# Designing an antibody against a helical face of an ESAT-6-like protein

The helices of this ESAT-6-like protein present an awkward surface. Arginines and lysines lie close to aspartates and glutamates, with small alanines and polar side chains between them. A binder has to displace water from these groups and offer suitable partners in return, even though a charge that attracts one residue may repel its neighbor.

The target sequence is: MSGQILVNFQTISQAAQDVRSTANNIRRQLDELEAGVAKIATSWEGQAQEAYRAKQAEWDQRANSMQQTLEAIAKALDSAAQNYQATEQKNASIWGG

The starting binder is an antibody Fv: VH: QVQLQESGPGLVKPSETLSLTCTVSGYSIISGDYWGWIRQPPGKGLEWIGSILVGGKLLYNPSLKTRVTISVDTSKNQFSLKLSSVTAADTAVYYCARNHRPKSSDGGYGAGAFDIWGQGTMVTVSS VL: QSALTQPPSASGSPGQSVTISCTGTSSNVGLFDDVSWYQQHPGKAPKLMIYEVSKRPSGVPDRFSGSKSGNTASLTVSGLQAEDEADYYCSSKDYKRLWVFGGGTKLTVL

Backbone model:
């Protein structure tokens, strides 16, 4: 028992908010990168276009991986909040009951 | 001043392809903004169809998936919508819009929103 | 079958404040600040009123304000005026960067 951190609703709620802030910042950085690359890509020709196609494929793969990470974070937050809320409702029903 | 104007046929037969063009004036479509199509059936709400970032990704509403094509003609500063295999359910006012991403105070870009819209064009799908 | 839930109607008297809600999930409204609000008068194109939850474009009166708590975004119209009578739509960009709209709220000024 010693050394374990006990988690309560306030701690879960703060952690969920920190994850949401992090996900939002990642989203902003992705959008900025995407806009910058797309703008530069419109001026590429010849061998630069071939290099762009290779970088575009790599960028798409990285963006998809990051989007999957954001999806996992969002689902974990929904699950954690839903489970904790169900526990609080059960406890409130027992006491209020 | 930035202006968007939809053009195309107002009447389309069922099973055919709806085709619309948005002409952008006073602003380059190669700007780093997304350019989108949104529709509104008579008396109903707004539905996002898809968006394009010139030089970048094409994004489509999953409910419309393979029926939607968005293309760009950079020499005419235009982007276009094709919606295939239309039915009466595709009758709507069609809007083009700019998704502008204003720069935040910390030097990054926000997600933006659809800040400038065309006036809309009614497309009726009728036999 | 909107991804974002709005009340179908709202009303208030001139000079009062009205708040319109927009409820999504953690995958859109909850996690991201990609929330915008649009005003649409009959027969007109939508007009952007609020972006990034709470920011106003140039030319939008400061009596329009936005906020978010959890998975619910809110548009508040204070000092209600007759010209505020319109349909209001929220929109959010989800984790896949796909835009979704709310079903709309008809605001009536009594």
């Amino acid at each position: 028992m010693s050394g374990q951190i006990l988690v309560n609703f306030q701690t879960i709620s703060q952690a969920a908010q920190d994850v949401r802030s992090t996900a939002n910042n990642i989203r902003r950085q992705l959008d900025e990168l995407e806009a910058g690359v797309a703008k530069i890509a419109t001026s590429w020709e010849g061998q630069a276009q071939e290099a762009y196609r290779a970088k575009q494929a790599e960028w798409d793969q990285r963006a998809n991986s990051m989007q999957q990470t954001l999806e996992a974070i969002a689902k974990a937050l929904d699950s954690a909040a839903q489970n904790y809320q169900a526990t609080e409702q059960k406890n409130a029903s027992i006491w209020g009951g | 001043q930035v202006q968007l104007q939809e053009s195309g046929p107002g009447l389309v037969k069922p099973s055919e392809t709806l085709s619309l063009t948005c002409t952008v004036s006073g602003y380059s479509i190669i700007s780093g903004d997304y350019w989108g199509w949104i529709r509104q059936p008579p008396g109903k709400g707004l539905e996002w169809i898809g968006s394009i970032l010139v030089g970048g990704k094409l994004l489509y509403n999953p409910s419309l998936k393979t029926r939607v094509t968005i293309s760009v003609d950079t020499s005419k500063n235009q982007f276009s919508l094709k919606l295939s295999s239309v039915t009466a359910a595709d009758t709507a006012v069609y809007y083009c819009a700019r998704n502008h991403r204003p720069k935040s105070s910390d030097g990054g870009y926000g997600a933006g929103a659809f800040d400038i819209w065309g006036q809309g064009t009614m497309v009726t799908v009728s036999s | 079958q909107s991804a974002l839930t709005q009340p179908p109607s709202a009303s208030g008297s001139p000079g009062q404040s009205v708040t319109i809600s927009c409820t999504g999930t953690s995958s859109n409204v909850g996690l991201f600040d990609d929330v915008s609000w649009y005003q649409q008068h009959p027969g007109k194109a939508p007009k952007l009123m609020i972006y990034e939850v709470s920011k106003r474009p140039s030319g939008v009166p400061d009596r329009f304000s936005g906020s978010k708590s959890g998975n619910t975004a809110s548009l508040t119209v204070s000092g209600l005026q007759a010209e505020d009578e319109a349909d209001y739509y929220c929109s959010s960009k989800d984790y896949k960067r796909l835009w979704v709209f709310g079903g709309g709220t008809k605001l009536t000024v009594l």

HC and LC mark the binder's heavy and light chains, and numbering runs sequentially along each chain. All structures and binding changes here are computational predictions, not experimental observations. Each candidate is made from, and compared with, the best design so far, called the incumbent.

1. What does LC L31A do? The leucine, in CDR-L1, rests against target R20 and A23. With alanine in its place the candidate ranks lower, and the starting design stays. No reliable binding pose emerges, so the new contacts are unknown, but a methyl group probably cannot cover the surface that leucine does.

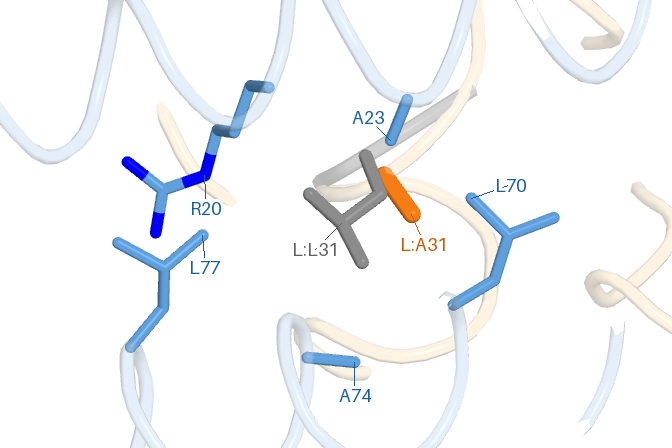
LC L31A is overlaid on the earlier pose near target R20 and A23, with the old side chain gray, the new one orange and target residues blue. In every panel, a dashed line is a polar contact in that particular model; some don't hold up in repeat predictions, and the text doesn't count them.

2. How does LC Y95N fare? This CDR-L3 tyrosine only grazes target R27 and Q67. Predicted affinity increases, and the candidate becomes the incumbent. The asparagine hydrogen-bonds to target E71, while target N24 gains a backbone hydrogen bond with LC L31 and loses a hydrogen bond with LC D33. A compact amide with a definite partner seems to suit this polar spot better than a loosely engaged ring.

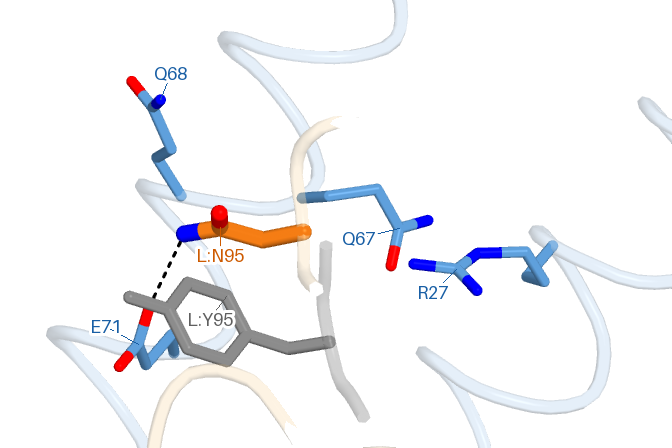
LC Y95N is shown with target R27, Q67, Q68 and E71.

3. What follows from LC K93Y? The CDR-L3 lysine forms a salt bridge with target D31 but also lies against the like-charged target R27. The ranking is essentially unchanged, so lysine stays. Tyrosine keeps the packing on R27 and adds a backbone hydrogen bond to it, while several HC contacts rearrange. Relief from repulsion may roughly offset the lost salt bridge.

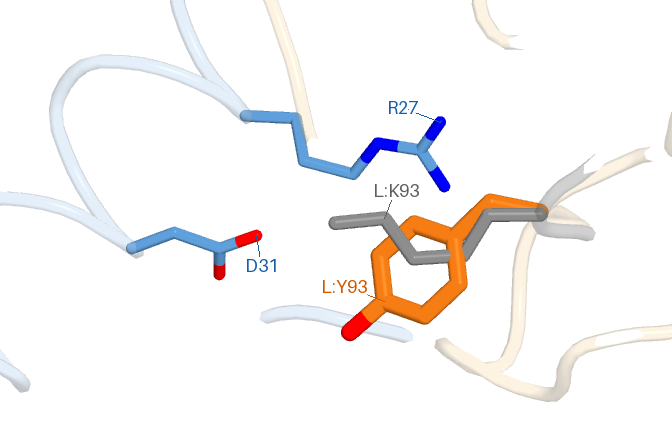
LC K93Y is shown with target R27 and D31.

4. Does HC K57Y change the picture? In CDR-H2, this lysine lies against target D60 and pairs with its charge. The calculation has no clear preference, and the incumbent remains. Tyrosine spreads across target E34, Q56 and D60, and among other shifts LC R97 moves its salt bridge from target D31 to E34. Broader packing plausibly makes up for the missing charge.

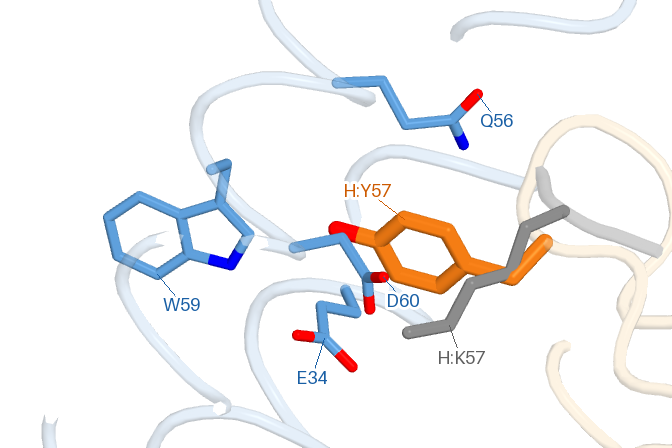
HC K57Y appears beside target E34, Q56, W59 and D60.

5. What about HC A111Q? The CDR-H3 alanine makes only glancing contact with target R28. Predicted affinity holds about level, and the mutation is not kept. Glutamine brushes target N24, R27 and R28 without engaging any firmly, and the salt bridge from LC E52 to target R28 disappears. There appears to be room for a longer neutral side chain, but little to gain from this one.

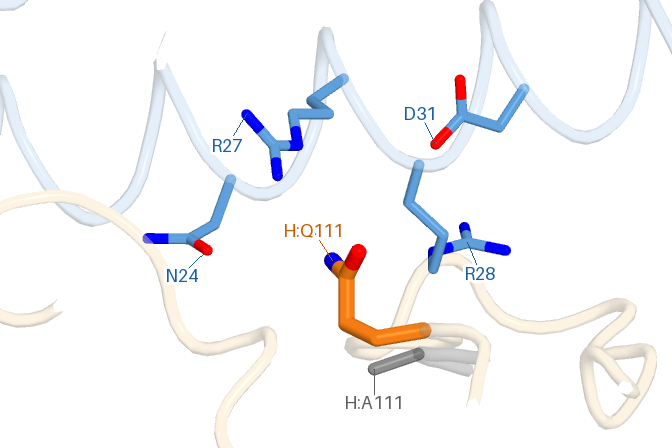
HC A111Q is drawn with target N24, R27, R28 and D31.

6. How does LC L31H compare? In the incumbent, the leucine touches target R20, A23 and E71 and shares a backbone hydrogen bond with target N24. Histidine is strongly disfavored by the calculation. The candidate has no dependable pose, but one reading is that a flat, polar ring cannot reproduce leucine's fit against alanine and the hydrocarbon stems of charged residues.

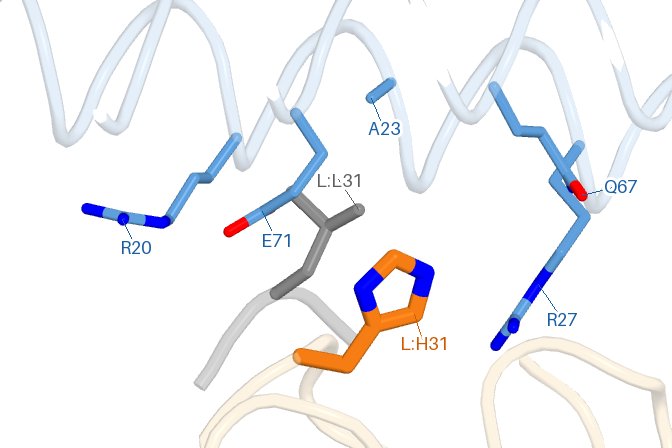
LC L31H is shown among target R20, A23, R27, Q67 and E71.

7. What happens with LC R97V? This CDR-L3 arginine sits near the positive target R27, forms a salt bridge with target D31 and hydrogen-bonds to target N64. The candidate is predicted to bind far more weakly and is dropped. Its placement is uncertain, but valine can make neither polar interaction, which probably costs more than removing the repulsion saves.

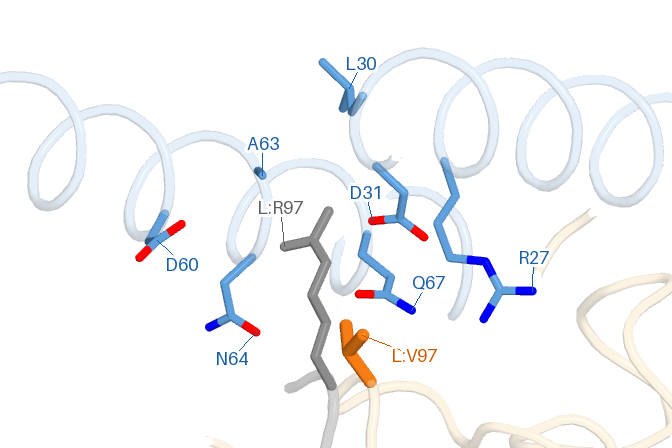
LC R97V is shown with target residues including R27, D31, D60 and N64.

8. Where does LC F32L land? The CDR-L1 phenylalanine leans on target R27 and Q67. This candidate ranks higher and takes over as incumbent, carrying LC Y95N with it. Leucine settles against target N24, and the surroundings reorganize. Target R27 loses its salt bridge with LC D34 and its like-charge contact with LC K93, and now packs with LC R97. That arginine gains a salt bridge to target E34, while LC K96 meets target N64. The benefit may come as much from this rearrangement as from leucine's own contact.

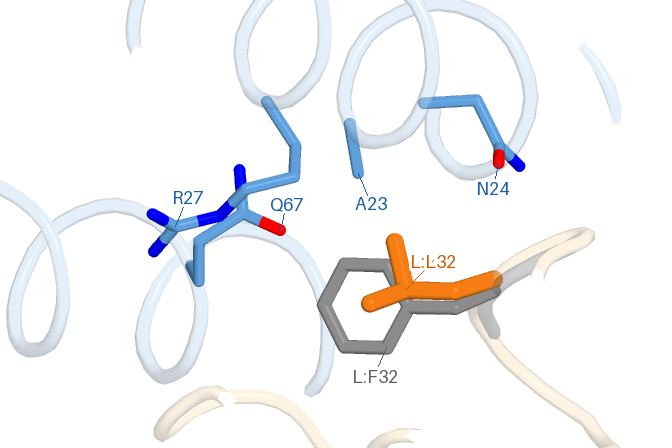
LC F32L appears with target A23, N24, R27 and Q67.

9. What is the effect of LC N28D? This CDR-L1 asparagine has no persistent contact with the target. Predicted affinity decreases sharply, so asparagine stays. No trustworthy pose results, and direct contacts do not explain the loss. The new negative charge might disturb the loop or be repelled by target E71 nearby.

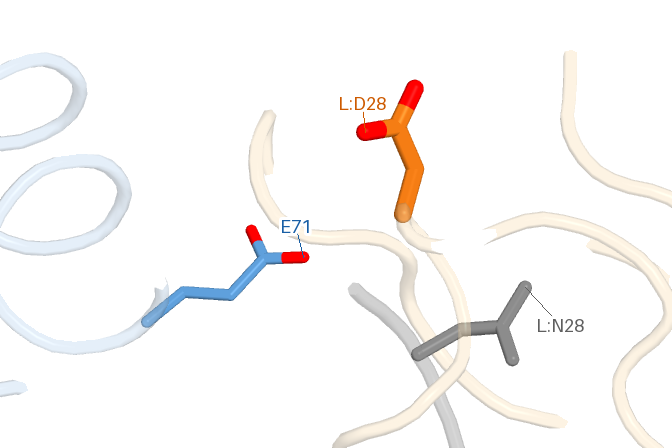
LC N28D is overlaid on the earlier pose beside target E71.

10. How does the design respond to LC L31G? The leucine now contacts target A23 and E71 and retains its backbone hydrogen bond with target N24. The candidate ranks far lower and is set aside. Its contacts cannot be assigned with confidence. Glycine removes the side chain and frees the backbone, so it may sacrifice both packing and loop shape.

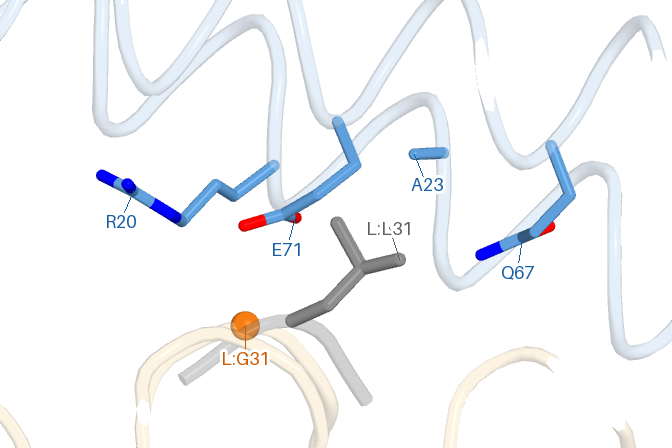
LC L31G is drawn with target R20, A23, Q67 and E71.

11. What does HC A111D bring? The alanine still only skims target R28. The calculation heavily disfavors aspartate, and the incumbent stands. The complex is too uncertain to read, but since the larger glutamine is tolerated, charge is a likelier cause than size. A carboxylate here could be repelled by target D31 or shielded from water without a partner.

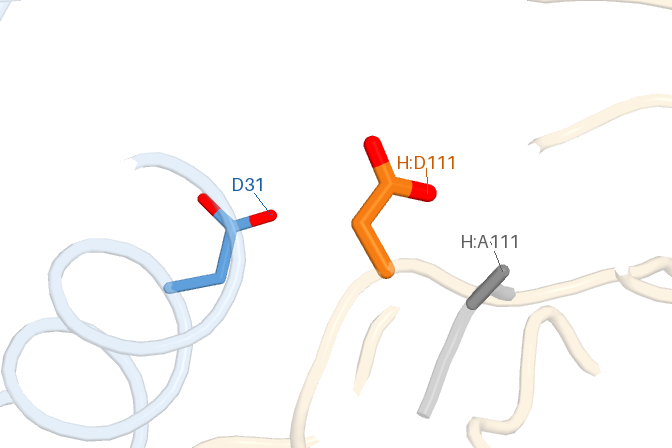
HC A111D is overlaid on the earlier pose near target D31.

12. Does HC V54I make a difference? The CDR-H2 valine lies just within reach of target A38 and T42. The two designs rank about equally, and valine is retained. Isoleucine touches the same residues just as lightly, and LC R97 loses its salt bridge to target D31. The extra carbon apparently finds nothing useful to fill.

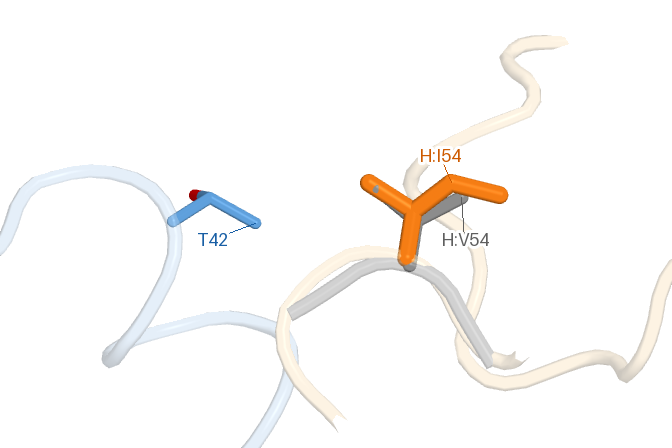
HC V54I is shown beside target T42.

13. What comes of HC K57R? The lysine packs against target D60 and forms a salt bridge with it. Predicted binding is much the same, leaving the incumbent in place. Arginine preserves both interactions and also reaches target Q56. Together with the tyrosine result, this suggests a permissive position where several large side chains can serve.

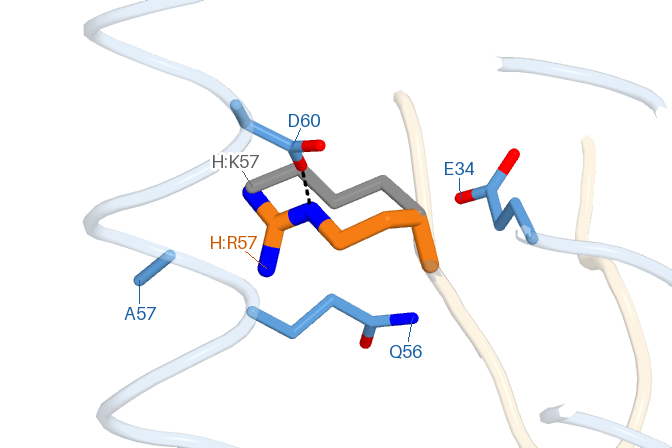
HC K57R appears with target E34, Q56, A57 and D60.

14. How does LC L31Y turn out? The leucine sits against target A23 and E71, with its backbone hydrogen bond to target N24. Tyrosine is predicted to bind much more weakly and is not adopted. There is no settled pose to inspect, though the ring may be too bulky. With alanine, glycine and histidine also ranking lower, the site seems to select for leucine's size and aliphatic shape.

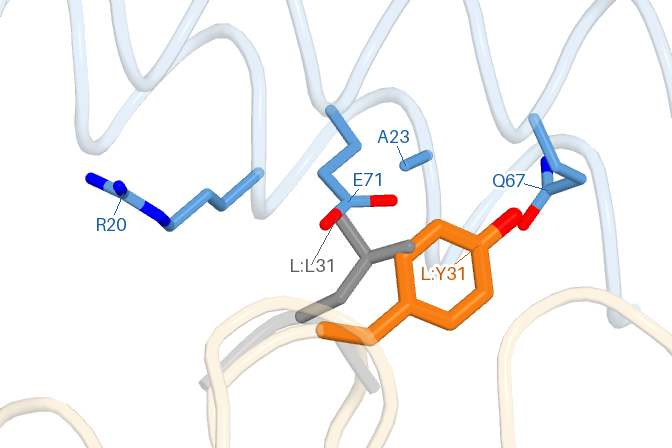
LC L31Y is overlaid on the earlier pose with target R20, A23, Q67 and E71.

15. What does the calculation make of HC L53H? This CDR-H2 leucine lies across target E34 and A38. The candidate falls far below the incumbent. Its binding geometry is unresolved, but the alanine methyl and the glutamate stem probably form a small nonpolar patch that histidine matches poorly.

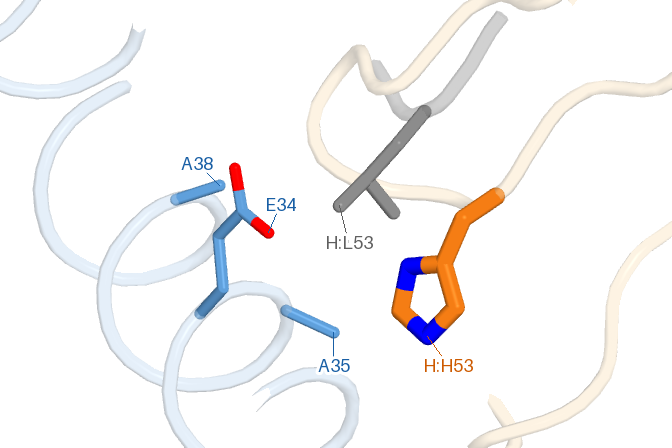
HC L53H is drawn with target E34, A35 and A38.

16. What results from LC D33Y? The CDR-L1 aspartate forms a salt bridge with target R28, and meets target N24 through packing and a backbone hydrogen bond. Predicted affinity decreases steeply, so aspartate stays. No convincing pose is found. Tyrosine gives up the charge pairing and may also crowd N24, and this one mutation cannot separate the two effects.

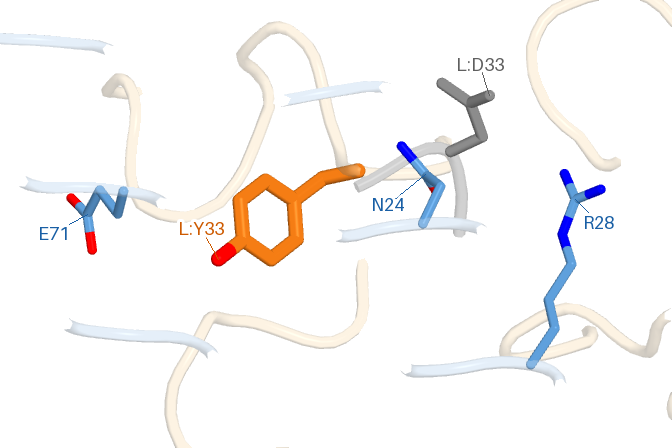
LC D33Y is overlaid on the earlier pose near target N24, R28 and E71.

The best design overall carries LC Y95N and LC F32L. It ranks far higher than the start, and its interface is predicted with moderate confidence.

Its sequence is: VH: QVQLQESGPGLVKPSETLSLTCTVSGYSIISGDYWGWIRQPPGKGLEWIGSILVGGKLLYNPSLKTRVTISVDTSKNQFSLKLSSVTAADTAVYYCARNHRPKSSDGGYGAGAFDIWGQGTMVTVSS VL: QSALTQPPSASGSPGQSVTISCTGTSSNVGLLDDVSWYQQHPGKAPKLMIYEVSKRPSGVPDRFSGSKSGNTASLTVSGLQAEDEADYYCSSKDNKRLWVFGGGTKLTVL

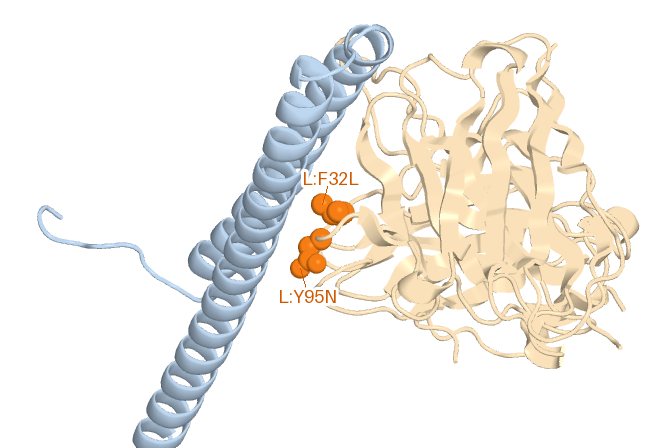
The final complex is shown with the target pale blue, the binder pale orange and the side chains changed by LC F32L and LC Y95N as orange spheres.

On this target, the predictions favor medium-sized aliphatic side chains on the small nonpolar patches between charges: leucine at LC 31 against target A23 and E71, and leucine at HC 53 against target E34 and A38. They also prefer smaller residues to the original aromatics at two sites, with leucine at LC 32 beside target N24 and asparagine at LC 95 hydrogen-bonding to target E71.

Around that packing, they favor well-placed charges. Aspartate at LC 33 pairs with target R28, and arginine at LC 97 reaches the acidic cluster of target D31, E34 and D60. Other salt bridges look negotiable, since LC 93 and HC 57 both accept tyrosine with little predicted change.

The calculations argue against shrinking LC L31, putting rings at LC 31, LC 33 or HC 53, and trading LC R97 for a short nonpolar residue. They also disfavor aspartate at LC 28 and HC 111, where the original neutral residues are preferred even though they make little or no contact with the target.